Researcher: The target is the HRDC domain of Exosome complex component 10 homolog from Drosophila melanogaster.

Target sequence: DNRQLYALRGIFEWRDATARSEDESYGYVLPNHMMLQIAESLPREMQGILACCNPIPPLVRQQLHTLHQIVLKARDQPLVK

Starting minibinder: SAAAKAERAARFAPIIFNELRRSTDKDELIRLALLLYIAFDVVSGIDEDDDAAEEQLREALRRMSSDEIVRVGKGFFDGVLRAYRRQ

In silico complex, binder last:
């Protein structure tokens, strides 16, 4: 659904910006498969994000609130066909 | 599991491709094509996020026309479908 793609865009952009600011690789910040899992699950709570990440990337743990806000914003998008 | 990761990526690919086909903004086209590449990478089972390959693709896409970007994205989408069906 469109909310999942909205989340995927936001998480993707977050990863890109974080990799540049922290001088780290994309995979260190958040592996591709974890990014897709978070976007598909659209977790309502921070615990749901953590459940998608095993092992938890350090920068995800550090910026969990930011990621949670991205997901919540996506969940609030109107559904579009 | 590897099967679950591939299935998830295969579910995303048509959603991303449909948006790619309707988008007119070049920055969005580049983003969607990169997301299709990511889906293809995950379905293929490599599970190694190759920053150099992703960045090289981003630079190449910036030099392309909108029509070329859509064609590249379609290639990754077709690749996702082919790789997923094999599994």
């Amino acid at each position: 659904d469109n909310r999942q793609l909205y989340a995927l865009r936001g998480i993707f952009e977050w990863r890109d910006a974080t990799a540049r600011s922290e001088d780290e690789s994309y995979g260190y910040v958040l592996p591709n498969h974890m990014m897709l899992q978070i976007a598909e699950s659209l977790p309502r709570e921070m615990q749901g994000i953590l459940a998608c990440c095993n092992p938890i990337p350090p920068l995800v743990r550090q910026q969990l609130h930011t990621l949670h806000q991205i997901v919540l914003k996506a969940r609030d998008q109107p559904l579009v066909k | 599991s590897a099967a679950a990761k591939a299935e998830r990526a295969a579910r995303f690919a048509p959603i991303i491709f449909n948006e790619l086909r309707r988008s007119t903004d070049k920055d969005e086209l580049i983003r969607l094509a990169l997301l299709l590449y990511i889906a293809f990478d995950v379905v293929s089972g490599i599970d190694e996020d190759d920053d150099a390959a992703e960045e090289q693709l981003r630079e190449a896409l910036r030099r392309m026309s909108s029509d070329e970007i859509v064609r590249v994205g379609k290639g990754f989408f077709d690749g996702v479908l082919r790789a997923y069906r094999r599994q």

Modeller: All structures and shifts in binding here are computed predictions, unconfirmed by measurement.

Researcher: What do A9F in the binder's first helix and I38D in its second do?

Modeller: Predicted affinity falls sharply. Binder A9 only grazes target L36, while I38 rests against target F12, N32 and M35. The variant cannot be placed reliably, so its contacts are unknown. Bulk at position 9 or a charge among hydrophobic neighbours at 38 could be responsible. The start remains the incumbent.

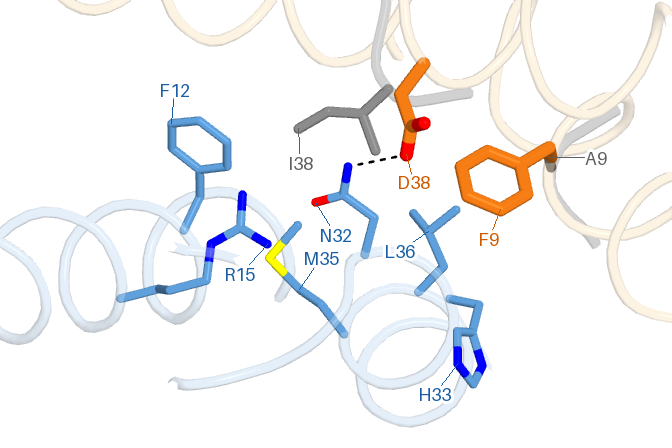
I38D and A9F near target F12, N32, M35 and L36, with old side chains gray, new ones orange and target residues blue. In every panel, a dashed line is a polar contact in that particular model; only those that persist from model to model count as bonds in the text.

Researcher: What about I38L, with R8A in helix 1?

Modeller: That is a poorer predicted binder. Leucine keeps isoleucine's partners and adds target L36. Alanine, however, gives up R8's salt bridge to target E40 and its contacts with L36 and Q37, which seems the likelier cost.

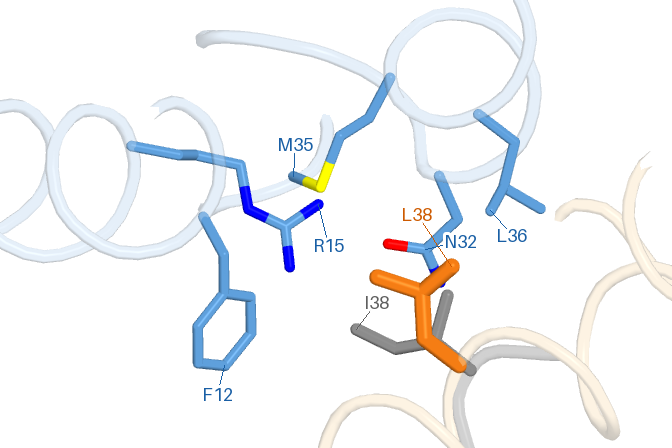
I38L beside target F12, N32, M35 and L36.

Researcher: And I38W, with D47R in the loop after helix 2?

Modeller: The pair is predicted to be very harmful, and no dependable bound arrangement emerges. Tryptophan may be too large for the space by target F12 and M35, but arginine also replaces an aspartate that touches target H33, so either could matter.

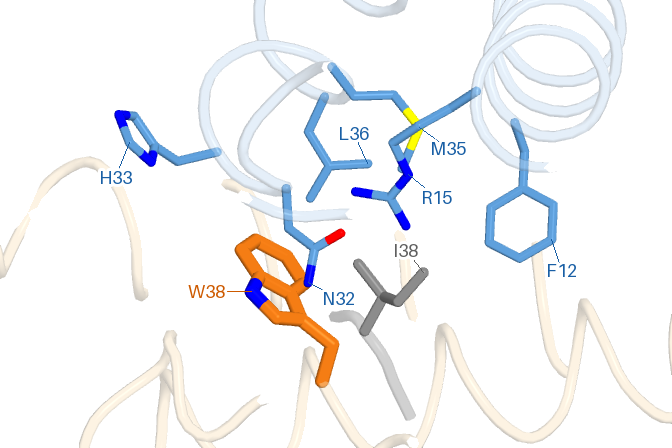
I38W among target F12, N32, H33 and M35.

Researcher: How do R8N, V42S and D47L fare together?

Modeller: Predicted affinity drops a long way. N8 hydrogen-bonds to target Q37 but has no charge to pair with E40. In helix 2, V42 covers target N32, H33 and L36, whereas serine reaches only H33. Binder L47 finds no lasting partner. Together the changes probably loosen the hold on this target helix.

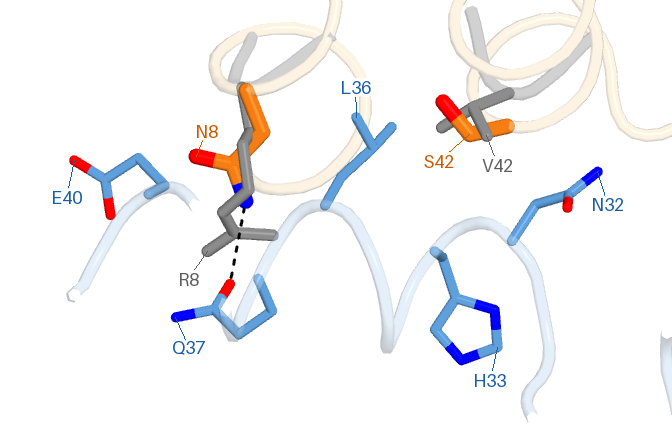
R8N and V42S with target N32, H33, L36, Q37 and E40.

Researcher: What happens with R11K in helix 1 and D49I in the loop?

Modeller: They are predicted to be harmless, though no gain, so the incumbent stays. Lysine loses the salt bridge to target E40. Isoleucine stays against target G27 and P31 but forfeits the hydrogen bonds to N32. These polar links appear dispensable.

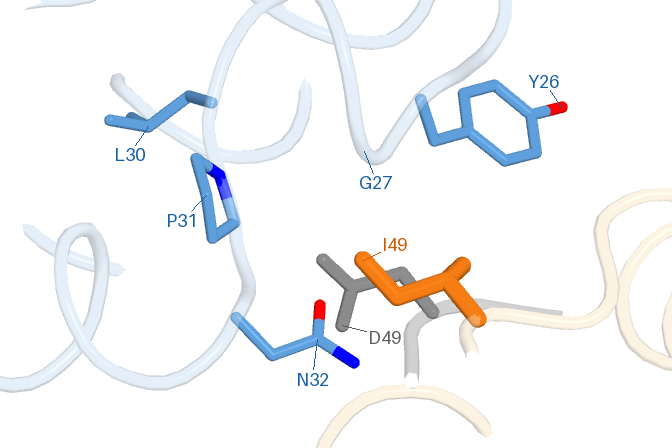
D49I next to target G27, P31 and N32.

Researcher: Suppose R8A comes with D51R and R58V, both in helix 3?

Modeller: This is a much poorer predicted binder. R51 trades a hydrogen bond to the backbone of target Y26 for one to that of E24. Valine loses the salt bridge to target D16, and alanine the one to E40. Releasing both acidic sites may explain the drop, although no change is isolated.

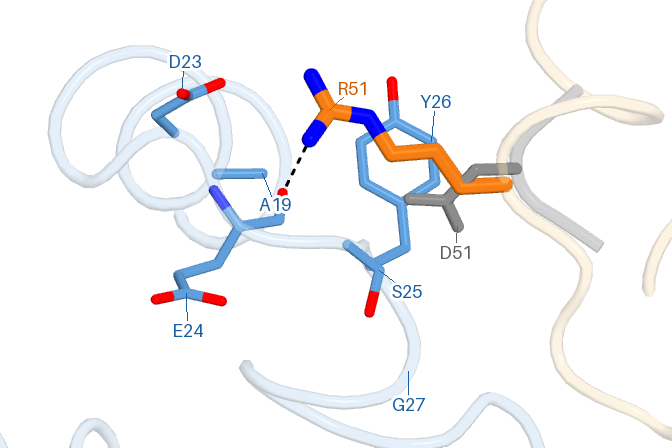
D51R by target E24, S25 and Y26.

Researcher: How about R8K, R11K and F12V, all in helix 1?

Modeller: Predicted affinity holds level, and the incumbent stays. Binder F12 spans target Q4, L8, L36, A39 and E40; valine meets only E40. K8 preserves a salt bridge to E40, while K11 merely touches it. New contacts from binder I15 to target D1 and Q4, and from I16 to target L8, may offset the missing ring.

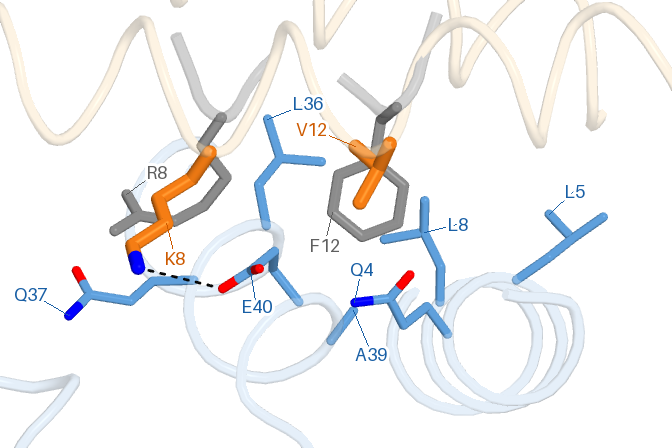
F12V and R8K facing target Q4, L8, L36 and E40.

Researcher: What do R31Y and D41S do in helix 2?

Modeller: They are predicted to be slightly harmful. Tyrosine removes a positive charge near target R9 and hydrogen-bonds to its backbone, but sacrifices the salt bridge to target E13. Serine gains a hydrogen bond to target N32. Binder E19 also loses its bridge to R9, so the losses may narrowly outweigh the gains.

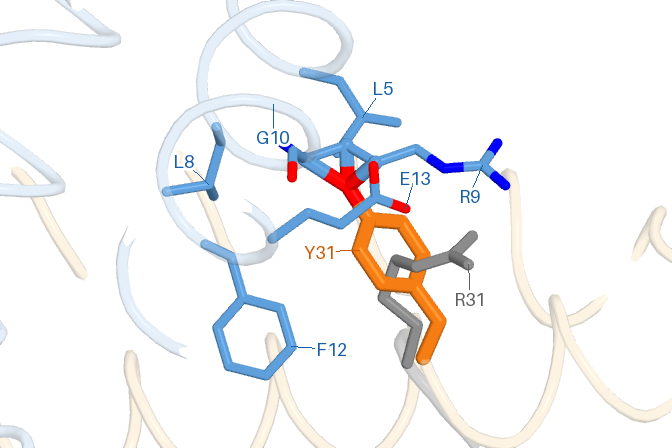
R31Y alongside target R9, F12 and E13.

Researcher: And E28Y in helix 2 with D49H?

Modeller: Predicted affinity falls. Tyrosine replaces a salt bridge to target R9 with a hydrogen bond, and binder E19's bridge to R9 goes too. Histidine keeps the bond to target N32's backbone but loses the one to its side chain. Since the D49I variant tolerates losing both, weaker charge pairing with R9 is the likelier cause.

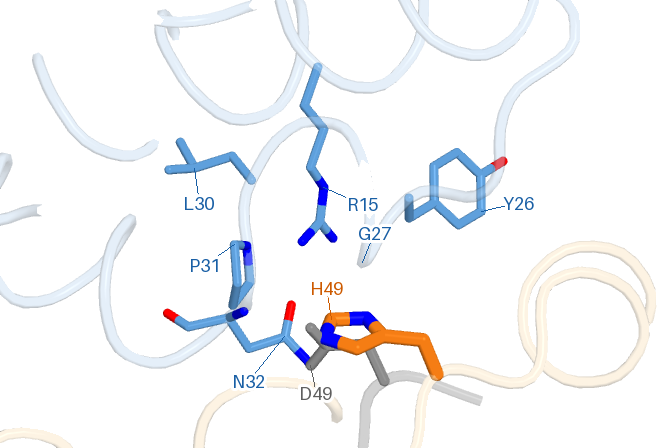
D49H near target G27, P31 and N32.

Researcher: What about I15L in helix 1, with R31E and D49P?

Modeller: This is a better predicted binder and becomes the incumbent. Binder R31 pairs with target E13 but sits near positive R9; glutamate reverses that, bridging to R9 while lying near E13. Position 15 shifts from target L5 to D1. Proline lies against target Y26 and G27, giving up the N32 bonds, while binder D47 gains hydrogen bonds to target H33. Charge matching or a stiffer loop could help, but the credit cannot be divided.

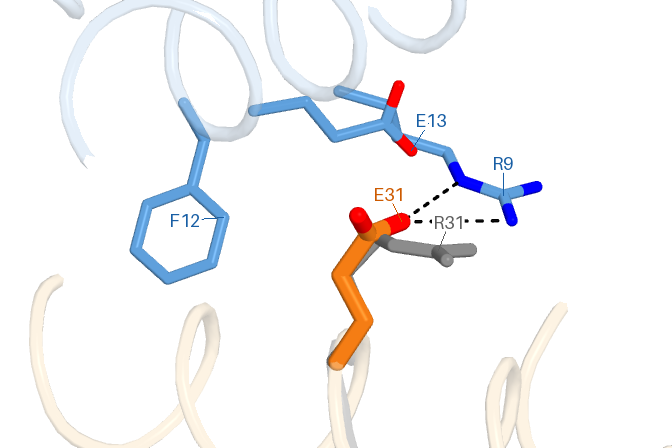
R31E with target R9, F12 and E13.

Researcher: On that background, what do I38T and, in helix 4, D67E do?

Modeller: They are predicted to be neutral and are not kept. Threonine retains target N32 but lets go of F12 and M35, while position 67 has no stable target partner either way. Isoleucine's hydrophobic contacts therefore look optional.

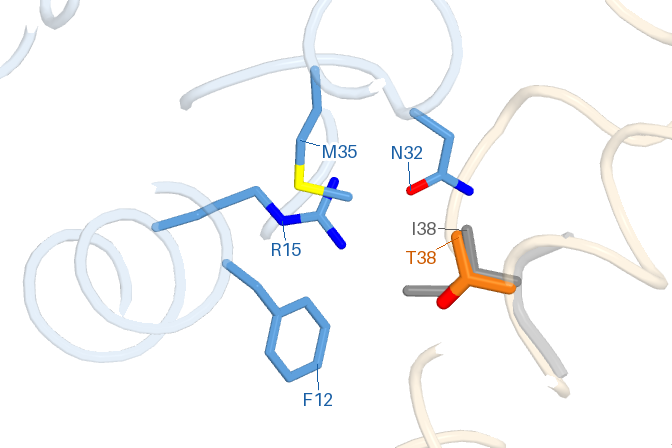
I38T near target F12, N32 and M35.

Researcher: And K5R in helix 1 with E54M in helix 3?

Modeller: Predicted affinity rises slightly, and both join the incumbent. Arginine adds a hydrogen bond to the existing contact with target H33. Methionine gives up a salt bridge to target R15, keeps Y26 and reaches F12; a flexible nonpolar chain plausibly suits those rings. Binder R58 also gains a hydrogen bond to Y26. Either change could supply the benefit.

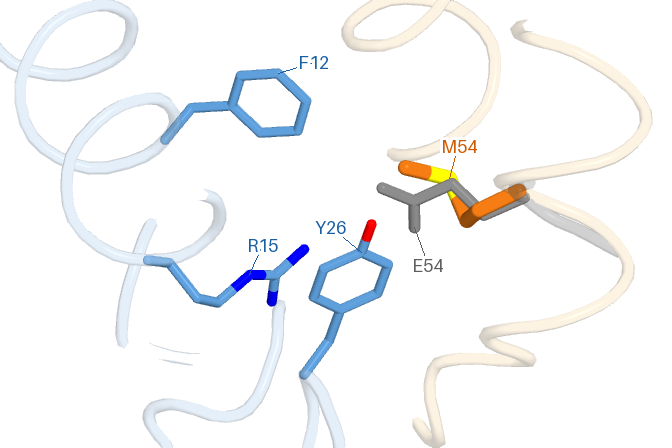
E54M beside target F12, R15 and Y26.

Researcher: How does A9W with E31I compare?

Modeller: It is a far poorer predicted binder. Tryptophan reaches target L8, N32, M35 and L36, but binder R8 loses close packing with L36 and E40, and R5 its bond to target H33. Isoleucine stays beside target R9 without a salt bridge. The large ring may displace helix 1, so added contact need not mean a better fit.

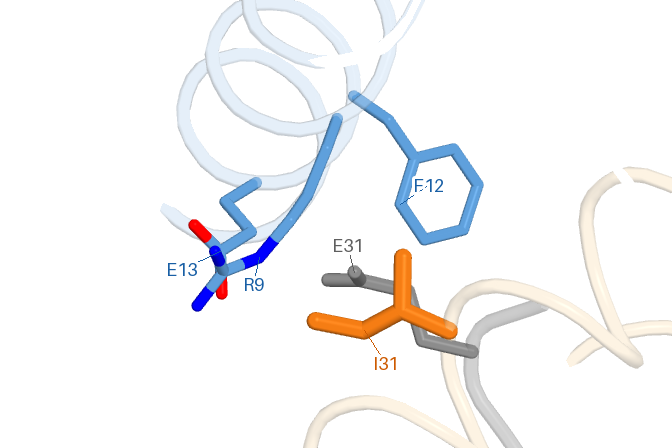
E31I facing target R9, F12 and E13.

Researcher: What if A9F is paired with R58K?

Modeller: Predicted affinity falls steeply. Lysine keeps the bridge to target D16 but loses the hydrogen bond to Y26. Phenylalanine meets target L36, while helix 1 loses its bond to target H33 and contacts with Q37 and D1. Every variant with a ring at position 9 fares badly, suggesting crowding, though each carries another change.

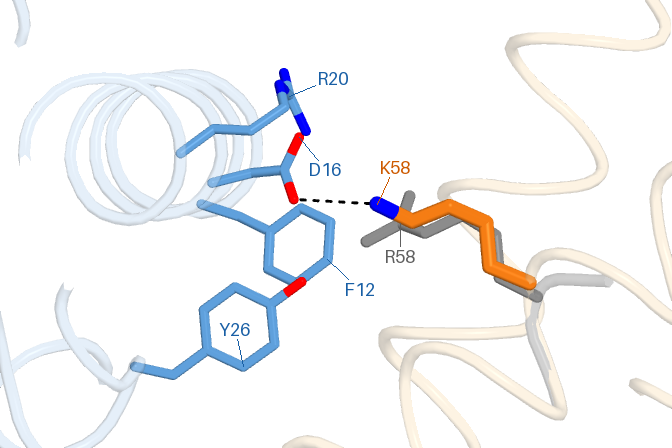
R58K among target D16, R20 and Y26.

Researcher: What about R8A with E55F and R58E in helix 3?

Modeller: The combination is predicted to be harmful. Alanine again loses the bridge to target E40. Phenylalanine drops E55's hydrogen bond to target Y26 and finds no replacement. E58 switches its salt bridge from target D16 to R20, which apparently does not make up the difference.

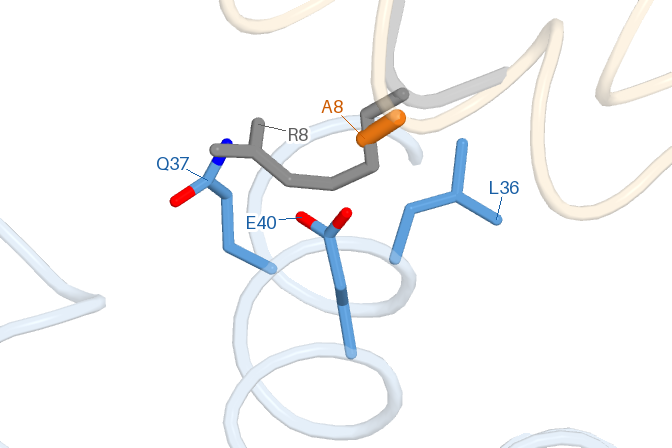
R8A opposite target L36, Q37 and E40.

Researcher: And R8E with R58E?

Modeller: Predicted affinity falls. Binder E8 still lies along target L36, Q37 and E40, even bonding to Q37's backbone, but now sets a negative charge beside E40. E58 again pairs with target R20, and binder E55 loses its bond to Y26. This suggests the target's E40 and D16 prefer positive partners.

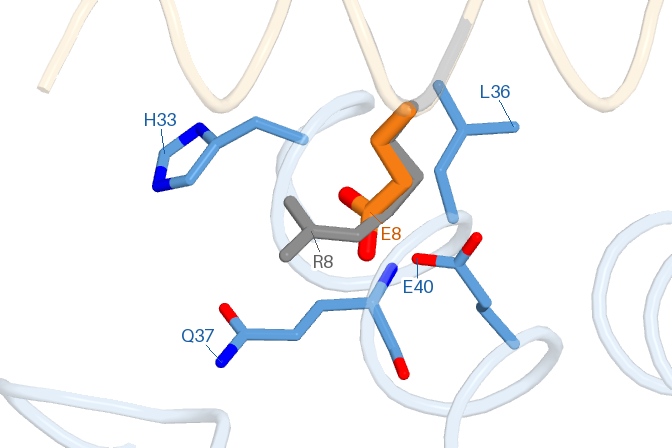
R8E near target L36, Q37 and E40.

Researcher: What do A4E in helix 1 and F77E in helix 4 do?

Modeller: They are predicted to be harmless to binding, and the incumbent stands. Neither position has a lasting target contact before or after, which probably explains the indifference.

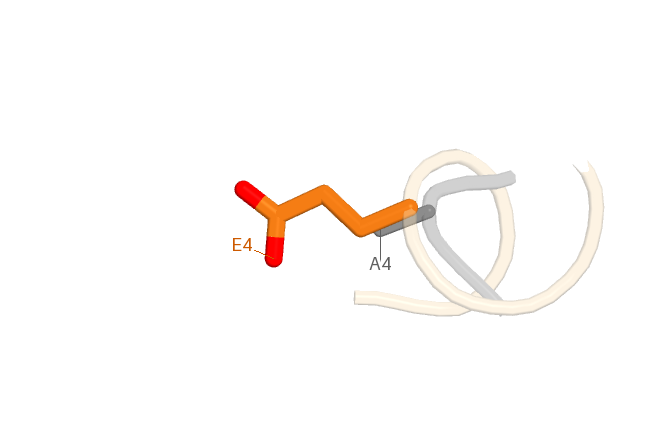
A4E, with no target residue near enough to draw.

Researcher: How about E31N with D47L?

Modeller: Predicted affinity is about unchanged, so neither is kept. Asparagine still touches target F12, losing both the attraction to R9 and the repulsion from E13. Leucine meets target H33 without hydrogen bonds. Binder E19 regains its bridge to R9, and L32 and L35 also reach that arginine, which may compensate.

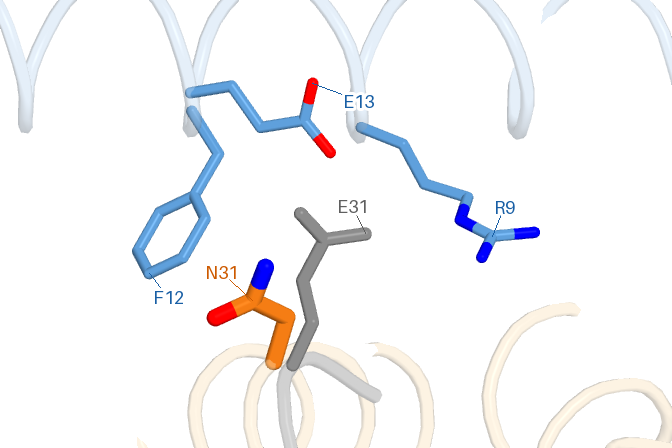
E31N beside target R9, F12 and E13.

Researcher: And E7A in helix 1 with I38T?

Modeller: The pair is predicted to be slightly helpful and is carried forward. Position 7 has no stable target contact as either residue. Threonine again keeps only target N32, while binder V42 regains N32 and M54 loses target F12. The contacts do not explain the gain. I38T is neutral alongside D67E, but the background differs, so E7A cannot simply take the credit.

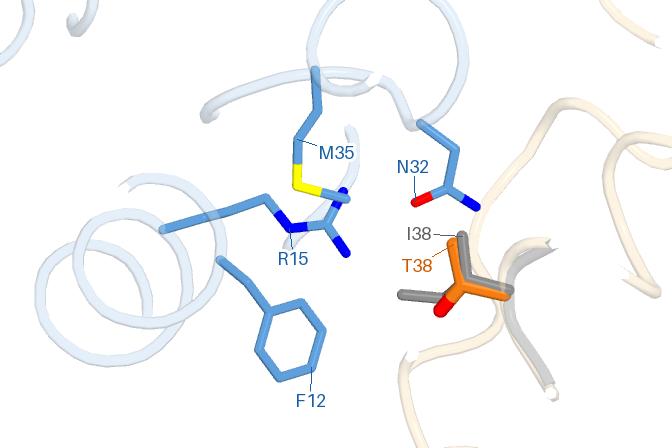
I38T with target F12, R15, N32 and M35.

Researcher: Which design is best overall?

Modeller: That variant, a far better predicted binder than the start, with a confidently modelled interface. It carries K5R, E7A, I15L, R31E, I38T, D49P and E54M.

Final sequence: SAAARAARAARFAPLIFNELRRSTDKDELIELALLLYTAFDVVSGIDEPDDAAMEQLREALRRMSSDEIVRVGKGFFDGVLRAYRRQ

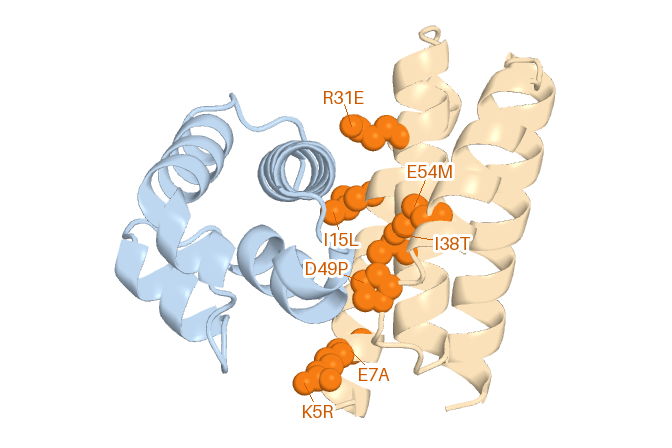
The whole final complex, with the target pale blue, the binder pale orange and side chains that differ from the start as orange spheres.

Researcher: What does this target want from a binder?

Modeller: The predictions favor a hydrophobic centre with matched charges around it. Binder I16, L34 and L35 cover target L8 and F12 between them, though none is varied here. V42 meets target N32 and L36. Binder F12 makes broad contact, yet valine is tolerated in one combination.

Around that centre, they favor positive side chains at binder 8 and 58, facing target E40 and D16, and acidic partners for target R9, supplied by E28 and E31, although E31 appears replaceable. Target Y26 is met by nonpolar P49 and M54 and by hydrogen bonds from D51, E55 and R58, while binder R5 and D47 meet target H33.

They also favor keeping position 9 small and position 38 modest in size and uncharged, as isoleucine or threonine. The changes to avoid, all inferred from combinations, are aromatic rings at 9, tryptophan or aspartate at 38, and removing or reversing the positive charge at 8 or 58.